The target is an HD domain protein from Syntrophorhabdus.

Target sequence: MMRRGIGTYRLNRTESRIFRLARPYLQVRDNELHAQNAVEFALKLLTFYDAERAVVIPAMILHDVGWSRVSEEITRKASRPHGDRQLARVHEAEGVKIGRKILEEVGYDEIRTAEILAIIDGHDTRDETLSINDRIVKDSDKLTRFAKNFWFWTGQLPMEPEELAGTLEGMIDQWFFLPESKEMARVEIARRRLEMDNRDVAPK

Starting nanobody, numbered sequentially along the chain: EVQLVESGGGLVQAGGSLGLSCSASGLTVSNFPTGWYRQAPGKQREFVARIWPRGATDYADTVKGRFTISRDNAKNTVYLQMNSLKPEDTAVYYCSSGLDMSFSYWGQGTLVTVSS

Co-folded model of the target and the binder:
């Protein structure tokens, strides 16, 4: 079954313009798909929390655009498990530069622009959150690891799928800031486990 | 509380050998990719070796054939055996366990000095 992303039908006109401007910078590491999944999770979380959509959704669209400016050597180092915090800072800094350019081109509100760029600057490397907006961005980014089409589930990790599911499930309470993020993560794990059960019993 | 504690660092002559240990509490090392990183003064931290939950291993090109990572699940400990040491191997060695940088635990490090 072809997986459908959110596309642009749930985005407003300004958000859709931001996405179109960001798309050229999202053509590495499956980042366009990652951004779509992250936005989908963020839109759901926005229904549960009093947060500012005009900050959260542009931040989700733009948070990984900086990987387009990262050398192949740095990308390989940062793509490994554990990562390297200093190397991850590179994509965050480049993301601020690209994000500023895009938000200025659409004439975005200056105060909201500053907050969006602050969220991008440290979205992977800053442990403490700046706001409810930042908590949603960080949690939405983390939720993408649980999505079926994230690379964890494609057989590229030398882990059995049930080992991966158990590992991720065991970390939910420590990893997420928001109660609804934790519930959404549990739902995704349950879905992954159902998919494993169907595969195990299906005719070959 | 998750803790990773490195031990076994010290001073060793070039060409010598040294074994490092990473003892974990608050997590089970066989459930995560667990590995070693090192940082020399004034340089970026770099990957050294990693062992996966099912026992597969990865090594940096600069240490292949000289270093061996292993794990003892009963002791919840990961080891790095370093042979044929060179002055370039001088660094603080860190243990890390986790799936990506946003969800990883780190030890405080142990210093290895290789004298010429």
């Amino acid at each position: 079954m072809m997986r459908r992303g959110i596309g642009t039908y749930r985005l407003n006109r300004t958000e859709s313009r931001i996405f179109r401007l960001a798309r050229p910078y999202l053509q590495v590491r499956d980042n366009e798909l990652h951004a779509q999944n992250a936005v989908e999770f963020a839109l759901k979380l926005l229904t549960f929390y009093d947060a500012e959509r005009a900050v959260v959704i542009p931040a989700m669209i733009l948070h990984d655009v900086g990987w387009s400016r990262v050398s192949e050597e740095i990308t390989r180092k940062a793509s490994r498990p554990h990562g390297d915090r200093q190397l991850a800072r590179v994509h965050e800094a480049e993301g601020v530069k690209i994000g500023r350019k895009i938000l200025e081109e659409v004439g975005y509100d200056e105060i909201r622009t500053a907050e969006i760029l602050a969220i991008i600057d440290g979205h992977d490397t800053r442990d403490e959150t700046l706001s409810i907006n930042d908590r949603i961005v960080k949690d939405s980014d983390k939720l993408t690891r649980f999505a079926k089409n994230f690379w964890f589930w494609t057989g590229q990790l030398p882990m059995e799928p049930e080992e991966l599911a158990g590992t991720l499930e065991g970390m939910i309470d420590q990893w997420f800031f928001l109660p609804e993020s934790k519930e959404m993560a549990r739902v995704e794990i349950a879905r992954r486990r159902l998919e494993m059960d169907n595969r195990d019993v299906a005719p070959k | 509380e998750v803790q990773l504690v490195e031990s076994g660092g010290g001073l060793v002559q070039a060409g010598g050998s040294l074994g490092l240990s990473c003892s974990a509490s608050g997590l089970t090392v066989s459930n995560f990719p667990t590995g070693w990183y090192r940082q020399a003064p004034g340089k970026q931290r770099e990957f050294v070796a990693r062992i996966w939950p099912r026992g597969a291993t990865d090594y940096a090109d600069t240490v292949k054939g000289r270093f061996t990572i292993s794990r003892d699940n009963a002791k919840n400990t990961v080891y790095l055996q370093m042979n044929s040491l060179k002055p370039e191997d001088t660094a603080v060695y860190y243990c890390s366990s986790g799936l990506d940088m946003s969800f990883s635990y780190w030890g405080q490090g142990t210093l290895v000095t290789v004298s010429s």

Every structure and outcome here is computed by a prediction model, and no binding was measured.

## Changes in CDR1 and CDR3

What does P33G+L99Y+F103I do to the nanobody? It comes out behind the starting design in the prediction. Originally, P33 rests on target P81, L99 on target F152, T167 and L168, and F103 on target M171 and W175. The variant cannot be placed reliably, and no single change can be blamed.

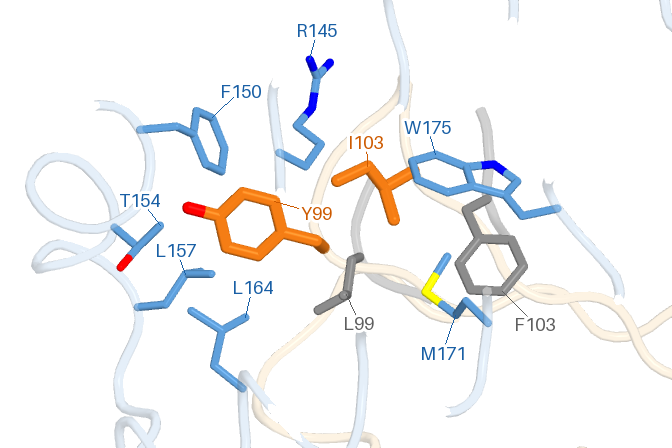
L99Y and F103I near target R145, M171 and W175, with old side chains gray, new ones orange and target residues blue. The close-ups each come from a single predicted structure, whose polar contacts are dashed; some don't hold up in repeat predictions, and the text doesn't count them.

## Isoleucine at 33

How about P33I alone? This comes out behind in the prediction, with no dependable binding geometry. Besides touching target P81, the proline makes a backbone hydrogen bond to target H82. Its ring restricts the backbone, so it may hold CDR1 in a shape that suits this target loop.

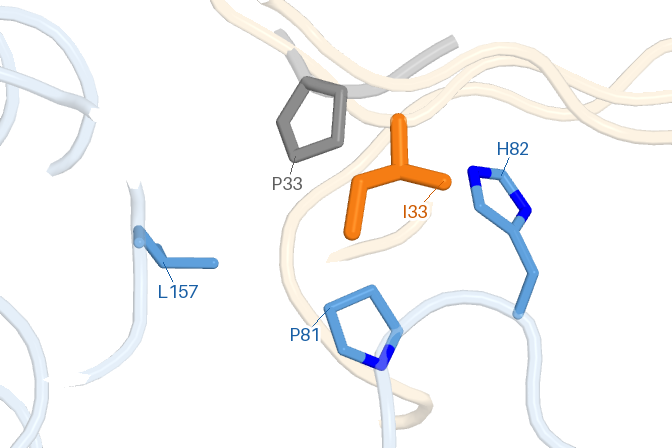
P33I with target P81, H82 and L157.

## Changes in CDR2 and CDR3

Does W52L+R54K+M101N help? The prediction puts it behind. In the starting design, W52 lies against target P81, L157 and P158, R54 forms a salt bridge with target E160, and M101 meets target G83, A88 and D124. Losing nonpolar surface could matter, but the variant's placement is too uncertain to show new contacts.

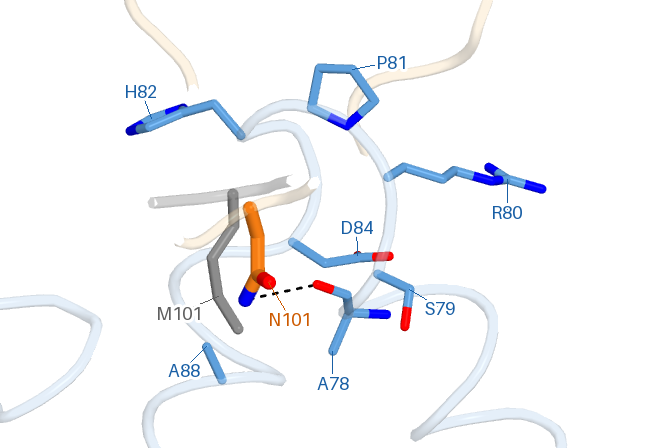
M101N with target R80, P81, H82 and A88.

## Positions 50, 56 and 96

What happens with R50T+A56S+S96A? It comes out far ahead in the prediction and becomes the incumbent, the best design so far.

The changed residues do much the same as before. Position 50 goes from grazing target P81 and H82 to grazing only P81, 56 still brushes target P158, and 96 stays against H82. The gains are elsewhere in CDR3: D100 adds a backbone-to-backbone hydrogen bond with P81 and contact with target W175, while M101 reaches target R85. Less bulk at 50 or less polarity at 96 may let the loop settle, but the three changes share the credit.

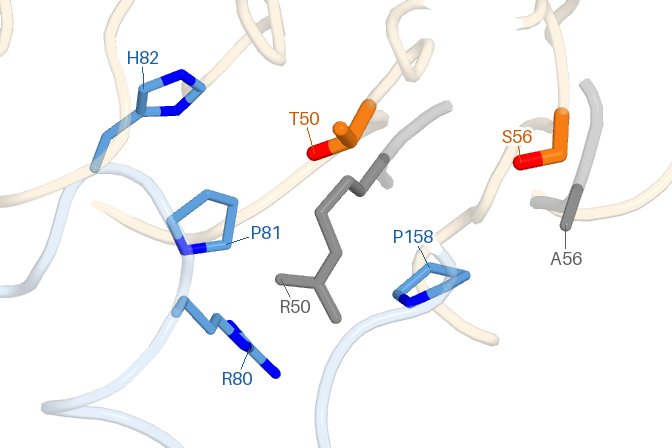
R50T and A56S with target R80, P81, H82 and P158.

## Valine at 101

Is M101V an improvement? It comes out ahead in the prediction and is carried forward. Methionine touches target G83, R85, A88, D124 and T125, with a backbone hydrogen bond to R85. Valine here keeps only the contacts with G83, R85 and D124, so added contact cannot explain the gain. Perhaps the short, branched side chain steadies CDR3.

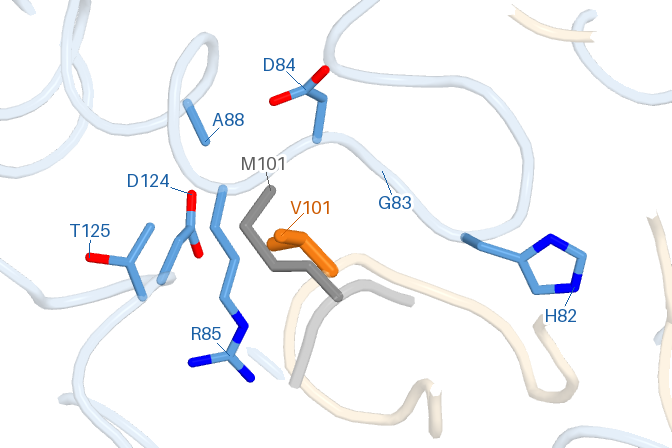
M101V with target G83, R85, A88, D124 and T125.

## Tryptophan at 103

Does the interface benefit from F103W? The variant lands far behind the incumbent in the prediction. Both rings lie against M171, Q174 and W175 on a target helix, so the contacts leave the drop unexplained. The larger indole may fit that surface less comfortably.

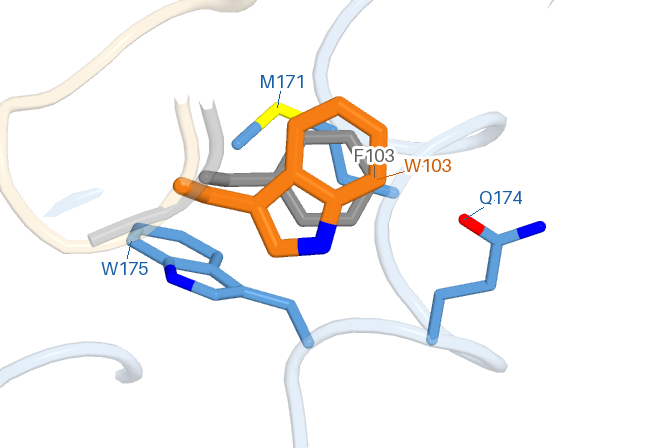
F103W with target M171, Q174 and W175.

## Aliphatic side chains at 34, 96 and 103

How does T34I+A96V+F103L fare? It comes out far behind in the prediction. Position 34 loses its faint touch on target H82, V96 stays against that histidine, and L103 keeps target M171 and W175 but not Q174.

Elsewhere, D100 loses its backbone bond to target P81, and V101 reaches target A88. R54 trades a backbone hydrogen bond to target E163 for a salt bridge, while P53 loses touch with that glutamate. Crowding near H82 and the missing aromatic ring are both plausible causes.

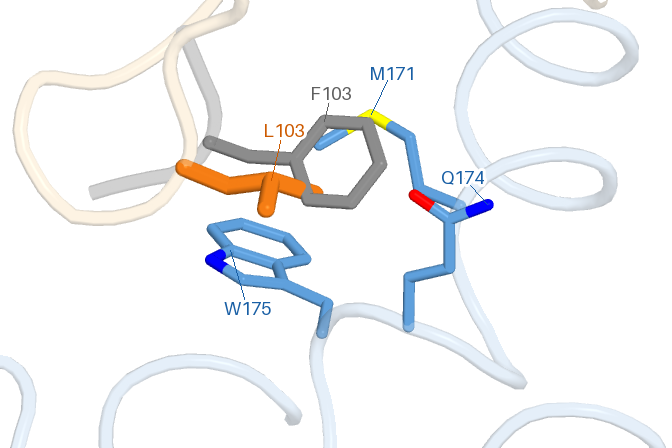
F103L with target M171, Q174 and W175.

## Positions 32, 99 and 102

What about F32K+L99S+S102Y? The prediction leaves it far behind, without a trustworthy arrangement of the two proteins. In the incumbent, F32 and L99 both cover target T167 and M171, and S102 hydrogen-bonds to target W175. Putting charged and polar groups on that largely nonpolar patch may be costly, though the bulky tyrosine could also contribute.

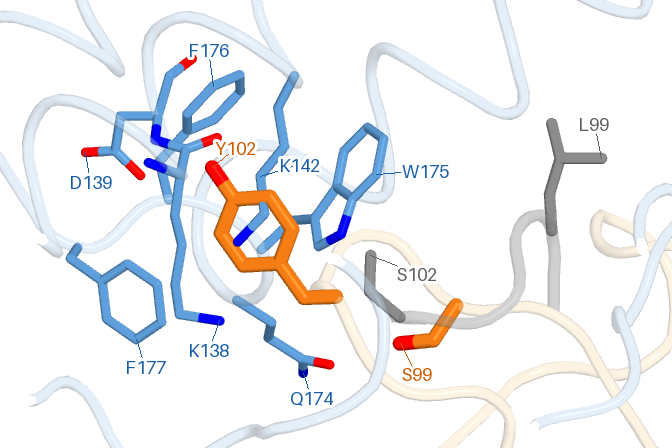
S102Y and L99S laid onto the earlier design's pose, with target K142, Q174 and W175.

## Asparagine at 103

Can F103N serve on the target helix? It comes out behind in the prediction. Asparagine still reaches target M171 and W175 but loses Q174, and the nanobody's W106 loses contact with target H82. A small polar amide probably covers this surface poorly. Taken with the tryptophan result, this suggests that phenylalanine offers a good match in size and shape.

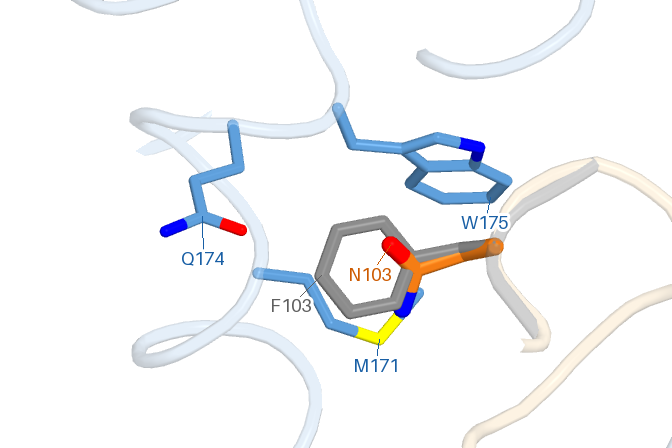
F103N with target M171, Q174 and W175.

## Isoleucine at 32

What does F32I bring? In the prediction, it falls behind the incumbent. Phenylalanine spans target T167 and M171, whereas isoleucine only skims T167. R54 gains a salt bridge with target E160, but W106 comes away from target H82. Being hydrophobic seems insufficient at 32, where the ring's reach probably matters.

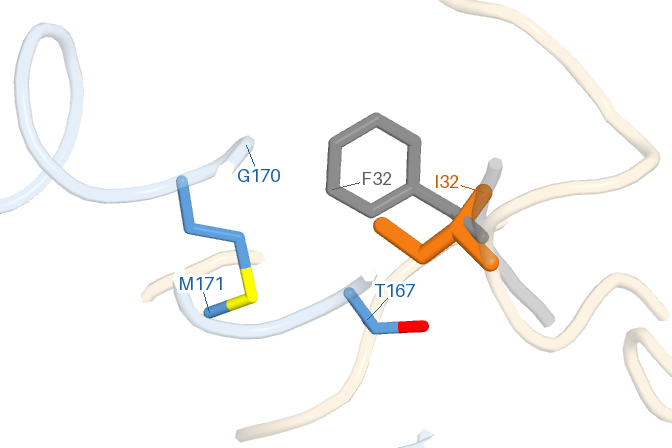
F32I with target T167, G170 and M171.

## Aliphatic side chains at 32, 96 and 103

Where does F32V+A96L+F103L end up? Far behind in the prediction. V32 keeps target T167 but loses M171, and L103 leaves M171 and Q174 for target K142 and R145 while keeping W175. Binder L99 also loses M171.

L96 still touches target H82, but the hydrogen bonds from Y37 to H82 and from D100 to target P81 disappear. New contacts, including T50 with H82 and an R54 salt bridge with target E163, apparently do not compensate.

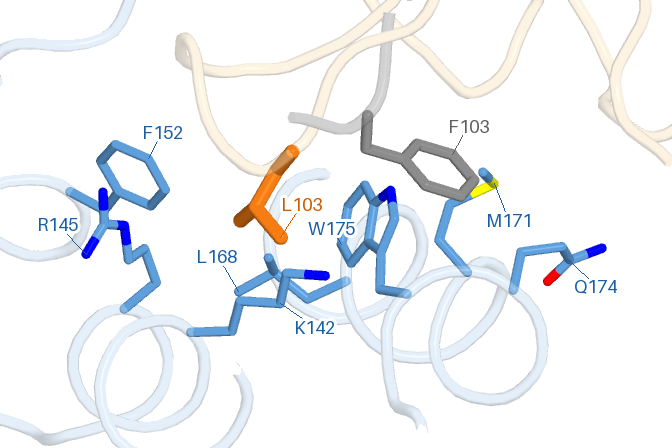
F103L with target K142, R145, M171, Q174 and W175.

## Valine at 33

Is P33V tolerated? It comes out far behind in the prediction. Valine keeps the contact with target P81 and the backbone bond to target H82, and adds target M159. However, G98 in CDR3 loses its own backbone bond to H82. Proline may therefore help organize how both nanobody loops meet the histidine.

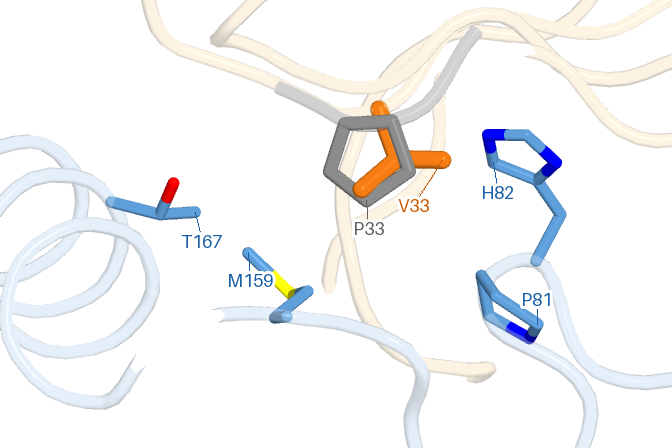
P33V with target P81, H82 and M159.

## Phenylalanine at 102

What follows from S102F? The prediction places it far behind. Serine's hydrogen bond to target W175 gives way to ring contacts with target D124, D141, K142, R145 and W175. In CDR2, P53 loses its contact with target E163, and R54 its backbone bond there. The ring touches more residues, but most are charged and probably make poor neighbors for it.

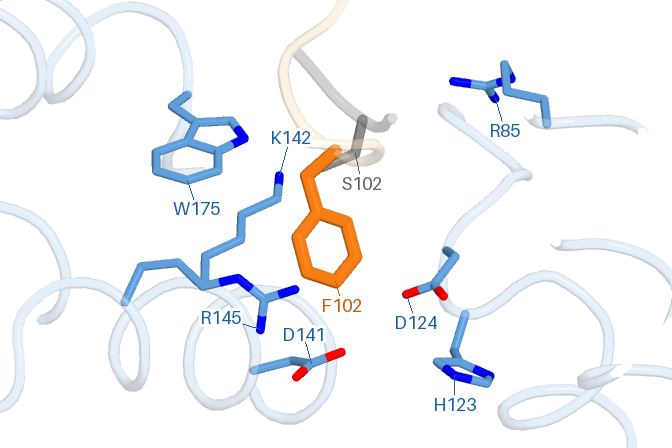
S102F with target D124, D141, K142, R145 and W175.

## Isoleucine at 31

Does N31I make a difference? It comes out ahead in the prediction and becomes the incumbent. Both residues make the same backbone hydrogen bond to target T167, which does not require asparagine's amide. The contacts offer no explanation for the gain, though isoleucine might favor a useful CDR1 conformation.

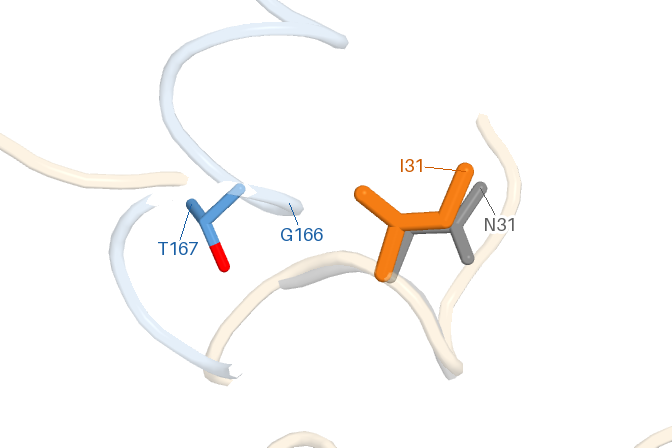
N31I with target G166 and T167.

## Leucine at 33

How does P33L compare? It finishes far behind in the prediction. Leucine keeps proline's interactions with target P81 and H82 and presses against H82 as well. Yet W52 loses P81, and G98 loses its backbone bond to H82, as it does with valine. Isoleucine, valine and leucine all trail proline, suggesting that its compact ring matters more than extra nonpolar surface.

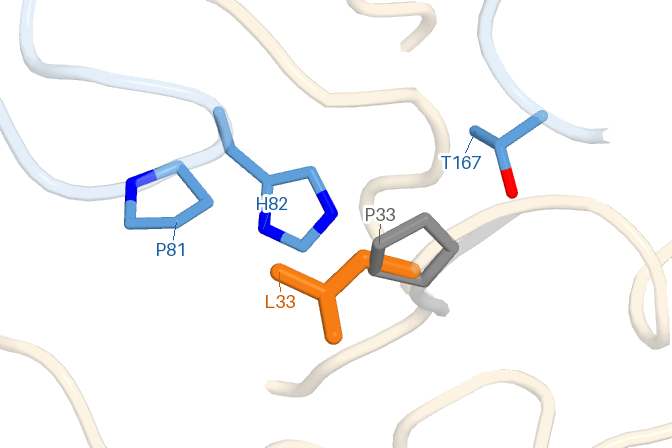
P33L with target P81, H82 and T167.

## Glycine at 99

What is the effect of L99G? It comes out far behind in the prediction, and the model cannot position the nanobody with confidence. Leucine sits against target T167 and M171. Glycine removes that side chain and makes the backbone more flexible, either of which could undermine the fit of CDR3.

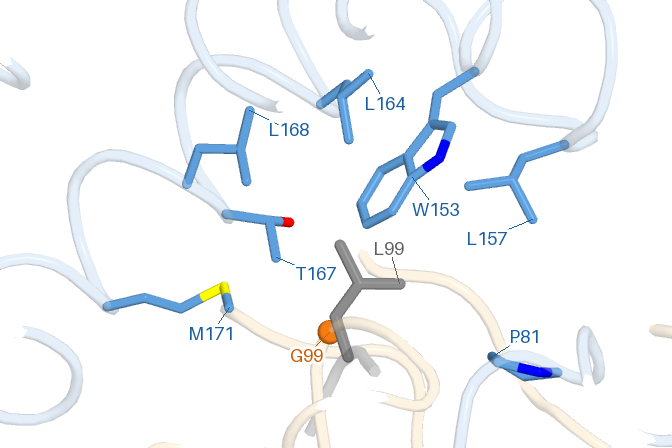
L99G laid onto the earlier design's pose, with target L164, T167, L168 and M171.

## Positions 32, 50 and 101

What comes of F32H+T50W+V101E? The prediction has it far behind the incumbent. H32 keeps target T167 but loses G170 and M171. W50 leans on target H82, where threonine only grazes target P81. E101 forms a salt bridge with target R85 but gives up contact with G83 and D124, along with the backbone bond to R85 that valine makes in this incumbent.

The nanobody shifts. P33 loses its bond to H82, Y37 leaves that side chain and bonds to its backbone, and framework R45 approaches the like-charged target R85. The salt bridge comes with a disturbed interface, and no one change can be singled out.

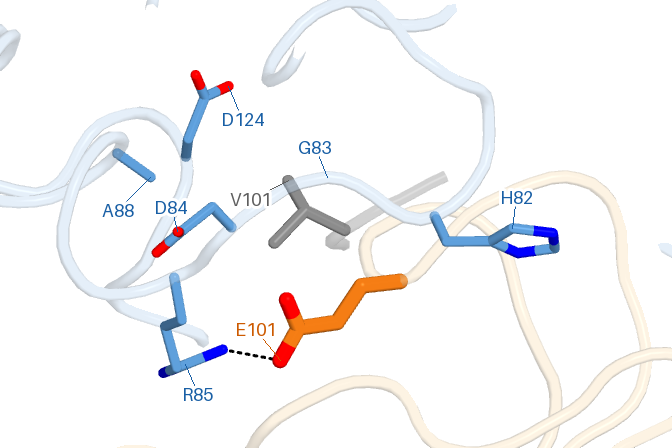
V101E with target G83, R85 and D124.

## What the target wants

The best design carries N31I+R50T+A56S+S96A+M101V. It comes out far ahead of the start in the prediction, with a confidently modelled interface.

Final nanobody: EVQLVESGGGLVQAGGSLGLSCSASGLTVSIFPTGWYRQAPGKQREFVATIWPRGSTDYADTVKGRFTISRDNAKNTVYLQMNSLKPEDTAVYYCASGLDVSFSYWGQGTLVTVSS

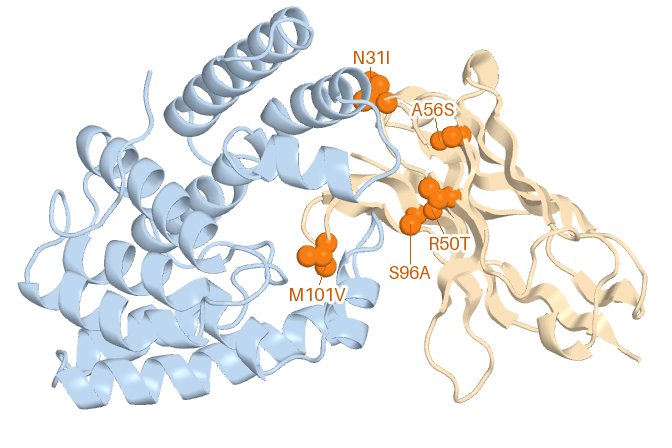
The whole final complex, with the target pale blue, the binder pale orange and side chains that differ from the start as orange spheres.

The predictions favor a close fit around target P81 and H82. Binder P33, Y37, G98, D100 and S104 supply hydrogen bonds there, and W52 lies between P81 and the target loop at L157 to M159. Proline is preferred at 33. The small T50 and A96 suit this region, although neither was tested alone.

On the target helix from T167 to W175, the predictions favor phenylalanine at binder positions 32 and 103 and leucine at 99, all touching target M171. Beside them, the small polar S102 bonds to target W175 and D100 pairs with target R145. Valine is preferred over methionine at 101, and isoleucine over asparagine at 31.

The changes to avoid, by these predictions, are replacing P33, removing the side chain at 99, swapping out either phenylalanine, and putting a large nonpolar ring at 102. Extra contacts or a new salt bridge are no guarantee of better predicted binding, especially when the hydrogen bonds to target P81 and H82 are lost in exchange.